Designing a nanobody against acyl-coenzyme A thioesterase PaaI

The target is acyl-coenzyme A thioesterase PaaI from unclassified Lentisphaerota.

Target sequence: MPVDYEAKKAFLNENDTFAKANGIRLEVLREGYAEAVLEANENSLNGLRTIQGGAIFTVADFAFAGGANSWGEKCIAMSAGIAFVRPGTGKVLRAVAKAVNKGRRSCLFDVEVFDEQTKLVAKVSFTGFFYEK

Starting nanobody, numbered sequentially along the chain: QVKLQESGGGLVQPGESLTLSCAVSVRLSDLSITGWYRQAPGKQREMVASIYLGGITAYLDSVKGRFTVSRDNTKNTVKLQMNSLKPEDTAIYYCNAVRYTEYSRDHYWGQGTQVTVSS

A model of the two together, with the target as the first chain:
Amino acid sequence: MPVDYEAKKAFLNENDTFAKANGIRLEVLREGYAEAVLEANENSLNGLRTIQGGAIFTVADFAFAGGANSWGEKCIAMSAGIAFVRPGTGKVLRAVAKAVNKGRRSCLFDVEVFDEQTKLVAKVSFTGFFYEK
Amino acid sequence: QVKLQESGGGLVQPGESLTLSCAVSVRLSDLSITGWYRQAPGKQREMVASIYLGGITAYLDSVKGRFTVSRDNTKNTVKLQMNSLKPEDTAIYYCNAVRYTEYSRDHYWGQGTQVTVSS
């Protein structure tokens, strides 16, 4: 069966209650590719009133989850490395996730996070693991 | 190859309103972000208002509450309603679109439309 990316996007947006509670949703999903958006609120901010590093990671992680689950195989994050390039001083972040490699049991993704002025805020590398029955 | 064409600029008095419109040559659903930037003489281009694919909007603080960005997906147009205009709003206003893909981060710009608020 071909993957219904609109249905999978809707499922992820409705059922990841942590992402939903933090103003994070997928906007684009296709094979090995996803875009997620974070709309910041008071719960997203650190004590300096910039977007908390964990929120930045979470929007990247949600984009990864979309892209990594785009092949119809269940995938979880195995490792991630994040570099924070610029403070999140705006109100909207967009995470853009793309597959670098897809193997039988694993995948590698690059995720870039941009603010509303399209400046790079963070880069994240993810490895994912496909688990089977 | 996204083409953007602005309209609606002009000369107005302080406190008046203008509506800018941008005709977009592709479906708005193909674009990650659409919106408006402006550039006053001697200043850097700055984001004024943006609307994301899912409907989230972002505004420059000095225009928040006075300007409203909106879109019509059936006409492929993006609009900026500018109310309570001030002399400091005088600038060339540019329609902008951003398309993210696996391979590129594409930015598209219109030619610009002049808005002048006389004192």

All structures and outcomes here come from computation, and none is measured in an experiment.

1. What happens with isoleucine in place of Leu53 and valine in place of Ala58, both in the binder's CDR2? Prediction: binding is stronger, and this variant becomes the template for further mutations. Ile53 keeps the contact with target Glu27 and adds Val28, while Val58 keeps target Glu116 and adds Val92. The extra nonpolar packing may explain the gain, though either mutation could be responsible.

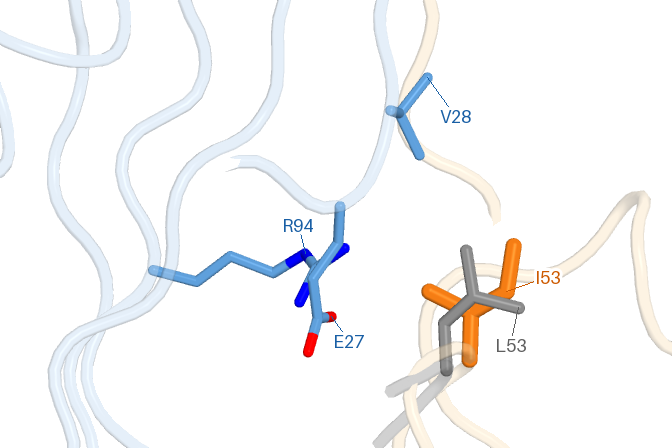
Isoleucine in place of Leu53 near target Glu27, Val28 and Arg94, with the old side chain gray, the new one orange and target residues blue. These views use one predicted model apiece and draw its polar contacts as dashes; the text follows the consensus of the predictions, so the two can differ.

2. What about methionine in place of Tyr52 in CDR2, with phenylalanine in place of Tyr100 and threonine in place of Arg105 in CDR3? Prediction: the set is beneficial and enters the template. Met52 retains target Val92 and Glu116 but releases Arg94, and Phe100 adds target Thr118 to the tyrosine's contacts. Thr105 gives up a salt bridge to target Glu112 but removes a positive charge near target Lys98, a possible compensation.

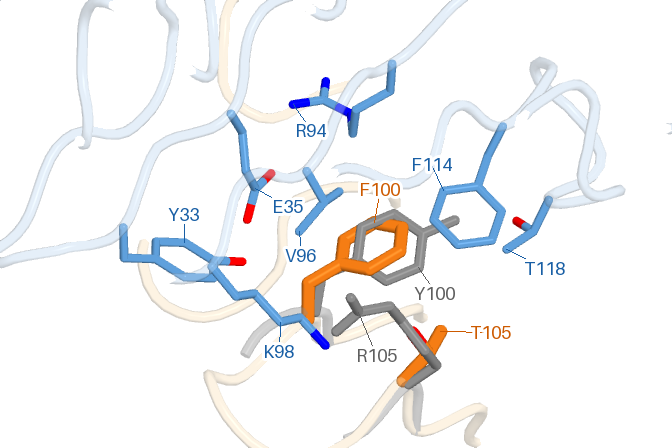
Phenylalanine in place of Tyr100 and threonine in place of Arg105, with target Val96, Lys98, Phe114 and Thr118.

3. How does the binder fare with arginine in place of Ser32 in CDR1, lysine in place of Phe100 and aspartate in place of Glu102 in CDR3? Prediction: the complex is greatly destabilized, with no reliable pose. In the template, Ser32 hydrogen-bonds to target Glu35, Phe100 lies against target Val96 and Phe114, and Glu102 forms a salt bridge with target Arg30. Ser32 and Phe100 also touch target Arg94, which might repel the new positive charges.

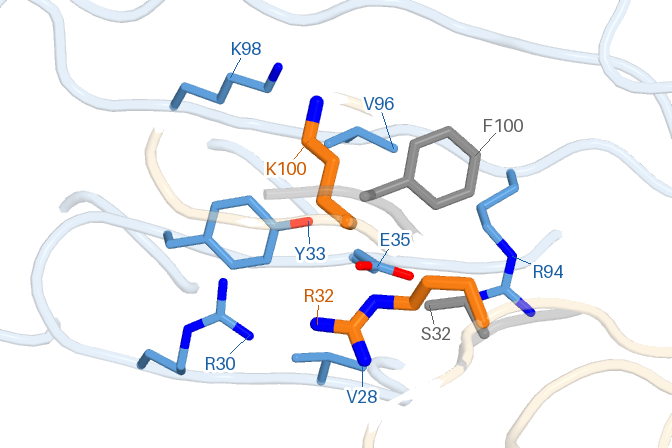
Lysine in place of Phe100 and arginine in place of Ser32, overlaid on the template's pose beside target Glu35, Arg94 and Val96.

4. What follows from tyrosine in place of Met52 and, in CDR3, arginine in place of Thr101? Prediction: binding is much weaker. Tyr52 trades target Glu116 for Arg94, and Arg101 preserves a backbone hydrogen bond to target Lys98. Elsewhere, binder Ser32 loses target Arg94 and binder Phe100 loses its backbone bond to target Tyr33, suggesting that the larger side chains unsettle the fit.

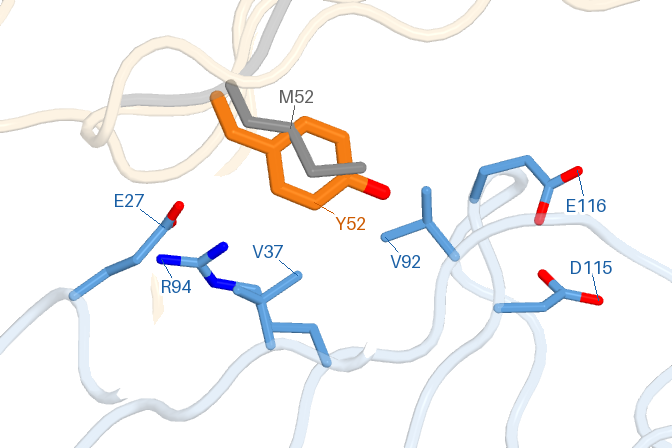
Tyrosine in place of Met52, with target Val92, Arg94 and Glu116.

5. What if the binder has proline in place of Met52, valine in place of Glu102 and glycine in place of Ser104? Prediction: the combination is strongly deleterious. The binder cannot be placed with confidence. Ser104 in CDR3 only grazes the target, so losing Met52's packing or Glu102's salt bridge seems a likelier cause, although proline and glycine can also reshape loops.

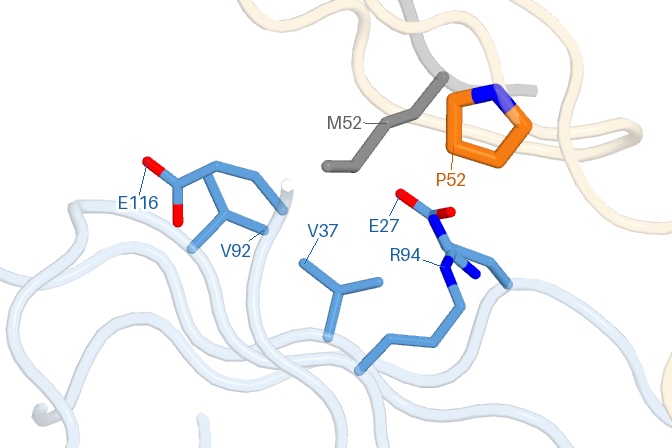
Proline in place of Met52, with target Val92, Arg94 and Glu116.

6. What does proline in place of Ile53 do alone? Prediction: it greatly destabilizes the complex. Isoleucine rests against target Glu27 and Val28, whereas proline only brushes Glu27 and Arg94, and binder Ser32 loses its packing with that arginine. Proline's shorter reach or constrained backbone may be responsible.

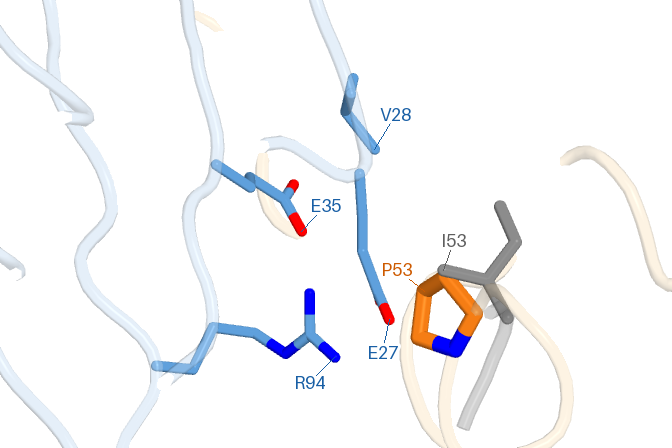
Proline in place of Ile53, with target Glu27, Val28 and Arg94.

7. How about leucine in place of Val58 and leucine in place of Phe100? Prediction: binding is far weaker, and no dependable pose emerges. In the template, Val58 meets target Glu116, while Phe100 spans a patch including target Val96 and Phe114. Both positions remain hydrophobic, so shape probably matters at one or both.

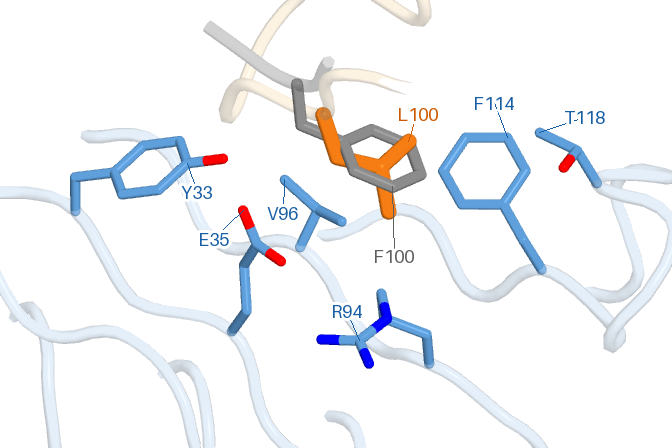
Leucine in place of Phe100, overlaid on the template's pose beside target Val96 and Phe114.

8. What comes of arginine in place of Gly54 and glutamate in place of Tyr59 in CDR2, plus isoleucine in place of Phe100? Prediction: together they are highly deleterious, leaving the pose uncertain. The template's Gly54 skims target Glu27, and the binder's Tyr59 makes a backbone hydrogen bond with target Lys91. The new charges look complementary, but added bulk at 54 or the missing aromatic rings may outweigh that.

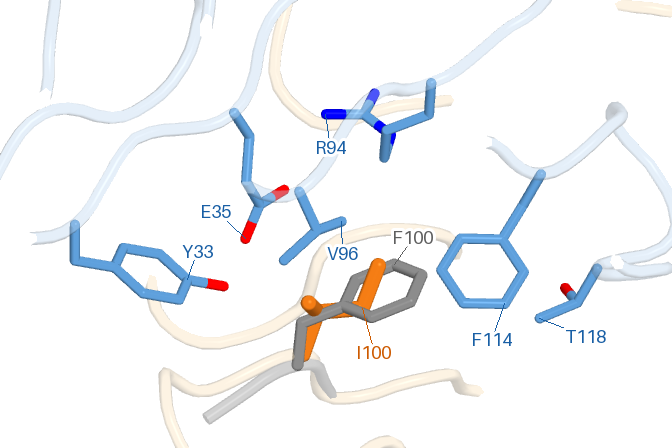
Isoleucine in place of Phe100, overlaid on the template's pose beside target Val96 and Phe114.

9. What is the effect of arginine in place of Ser32, alanine in place of Gly54 and leucine in place of Phe100? Prediction: the complex is much less stable. With no trustworthy pose, the new contacts are unknown. Arginine may fit poorly where serine meets target Glu35 and Arg94, and leucine may cover less surface than the ring.

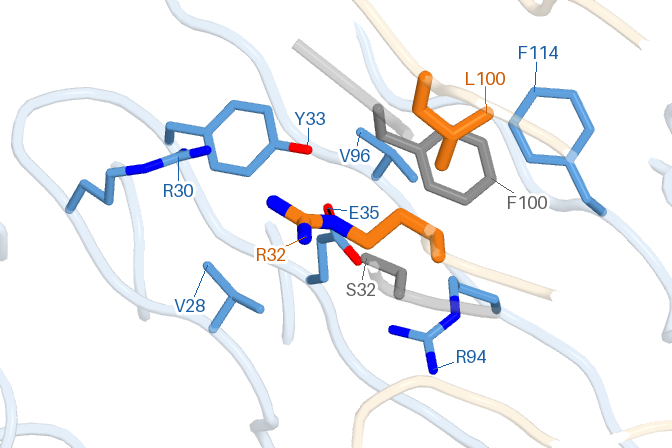
Leucine in place of Phe100 and arginine in place of Ser32, with target Glu35, Arg94 and Phe114.

10. What happens with phenylalanine in place of Leu31 in CDR1? Prediction: the mutation stabilizes the complex and joins the template. Neither residue makes lasting contact with the target, so the effect is probably indirect. Binder Ile33 now reaches target Arg94 and Thr118, and binder Met52 reaches Arg94 too. In exchange, Ile53 loses target Glu27, and Phe100 loses target Glu35 and its backbone bond to Tyr33.

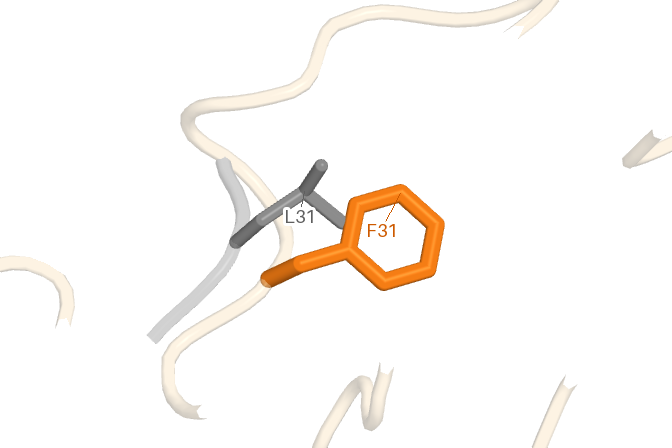
Phenylalanine in place of Leu31, with no target residue near enough to draw.

11. How does the template respond to serine in place of Ile33, phenylalanine in place of Val58 and asparagine in place of Glu102? Prediction: binding weakens sharply, and the binder has no well-defined placement. Serine lacks the bulk that Ile33 sets against target Arg94, and asparagine cannot form the salt bridge with target Arg30. Phenylalanine might also crowd valine's site at target Lys91, Val92 and Glu116.

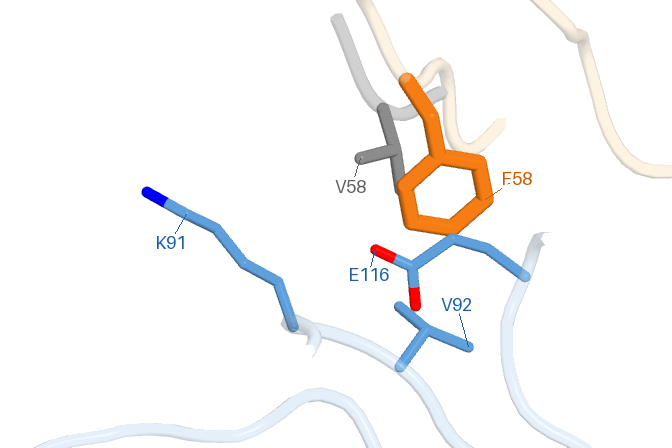
Phenylalanine in place of Val58, with target Lys91, Val92 and Glu116.

12. What about asparagine in place of Ser32 alone? Prediction: it is strongly deleterious. The hydrogen bond to target Glu35 survives, but packing against target Arg94 does not. Binder Ile33 also loses target Arg94 and Thr118, and binder Gly54 loses its backbone bond to target Glu27. Small size seems to matter here as well as polarity.

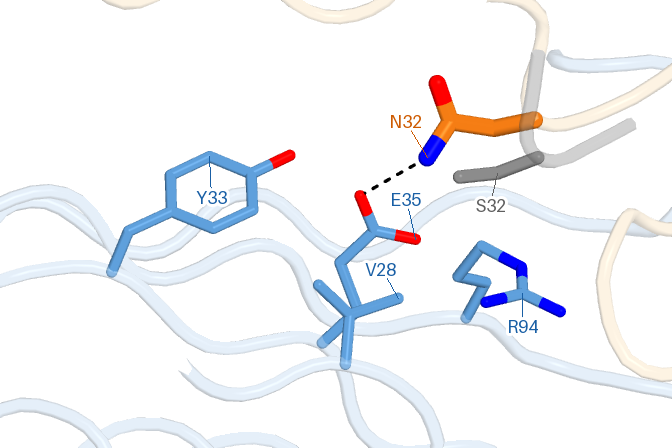
Asparagine in place of Ser32, with target Glu35 and Arg94.

13. What does isoleucine in place of Thr105 bring to CDR3? Prediction: binding is weaker. Isoleucine settles against target Phe114, which threonine only grazes, and other contacts appear too. However, binder Met52 loses target Arg94 and Glu116, and binder Ile33 loses target Thr118. A local hydrophobic gain may therefore cost more elsewhere.

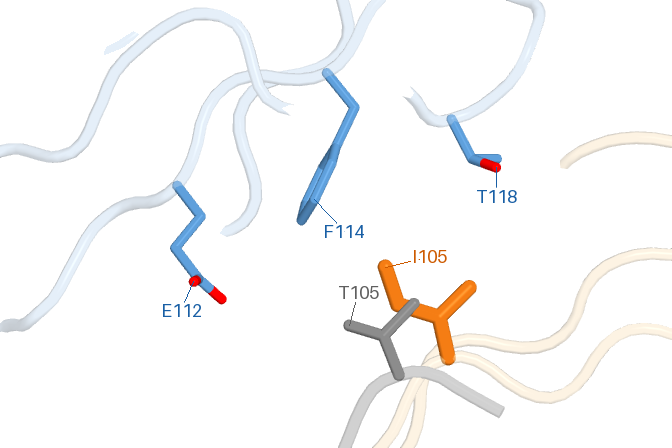
Isoleucine in place of Thr105, with target Glu112, Phe114 and Thr118.

14. What results from threonine in place of Ile33, serine in place of Val58 and, in CDR3, tyrosine in place of His107? Prediction: the complex is destabilized. Thr33 only brushes target Arg94 and Thr118, and Ser58 keeps target Glu116 but loses Lys91 and Val92. Tyr107 meets target Thr118 as histidine does, so reduced packing at 33 and 58 is the more plausible cause.

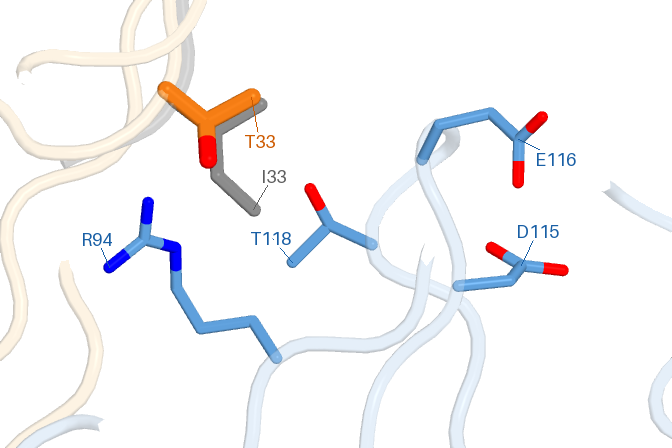
Threonine in place of Ile33, with target Arg94, Glu116 and Thr118.

15. How do histidine in place of Ser32 and isoleucine in place of Glu102 fare? Prediction: the pair is highly deleterious and yields no reliable pose. Histidine may be too large for serine's site beside target Glu35, and isoleucine has no charge to pair with target Arg30.

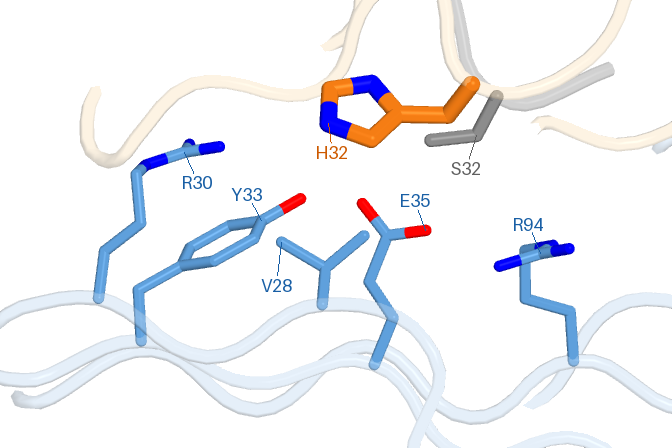
Histidine in place of Ser32, with target Arg30, Glu35 and Arg94.

16. What if the binder carries glycine in place of Ser32 and, in CDR2, glutamate in place of Ser50? Prediction: binding is much weaker, with the pose unresolved. Glycine has no hydroxyl to offer target Glu35. Ser50 lightly touches target Glu116, so a glutamate there could be repelled.

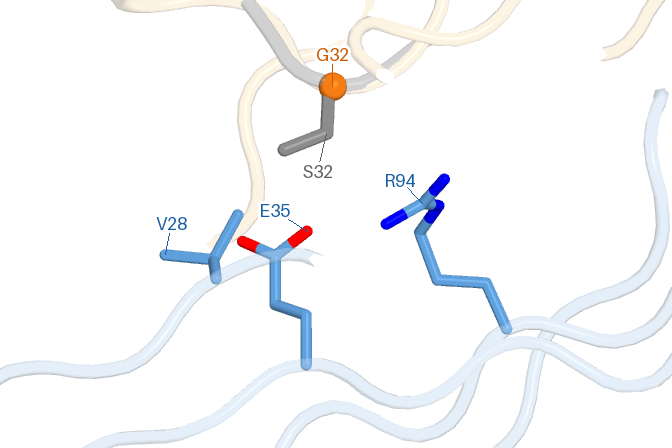
Glycine in place of Ser32, overlaid on the template's pose beside target Val28, Glu35 and Arg94.

The best design is variant 10, with predicted binding far stronger than that of the starting nanobody. It carries Phe31, Met52, Ile53, Val58, Phe100 and Thr105.

Final sequence: QVKLQESGGGLVQPGESLTLSCAVSVRLSDFSITGWYRQAPGKQREMVASIMIGGITVYLDSVKGRFTVSRDNTKNTVKLQMNSLKPEDTAIYYCNAVRFTEYSTDHYWGQGTQVTVSS

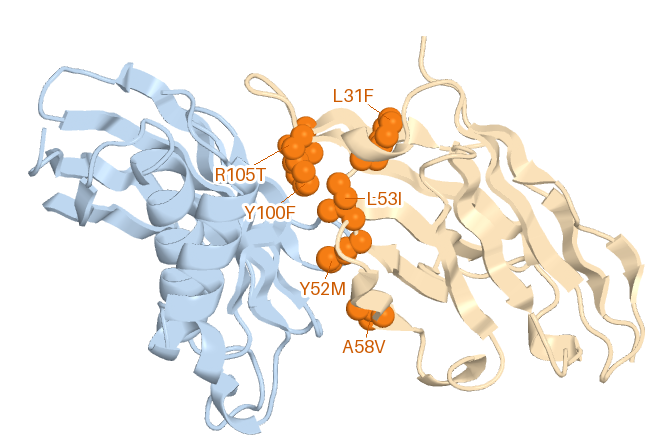
The final complex, with the target pale blue, the binder pale orange and side chains that differ from the start as orange spheres.

The predictions favor a binder that combines nonpolar packing with well-placed polar groups. In CDR1, that means a small serine at 32 for target Glu35, isoleucine at 33 against target Arg94 and Thr118, and phenylalanine at 31, apparently as indirect support. In CDR2, the favored design sets Met52 and Val58 against target Val92 and Glu116, keeps isoleucine at 53, and bonds Gly54's backbone to target Glu27. In CDR3, it has an aromatic ring at 100 over target Val96 and Phe114, and glutamate at 102 opposite target Arg30.

Single mutations argue against asparagine at binder position 32, proline at 53 and isoleucine at 105. Nonaromatic residues at 100, replacements for Glu102, and larger or polar residues at 58 also look best avoided, though that evidence comes only from combined mutations.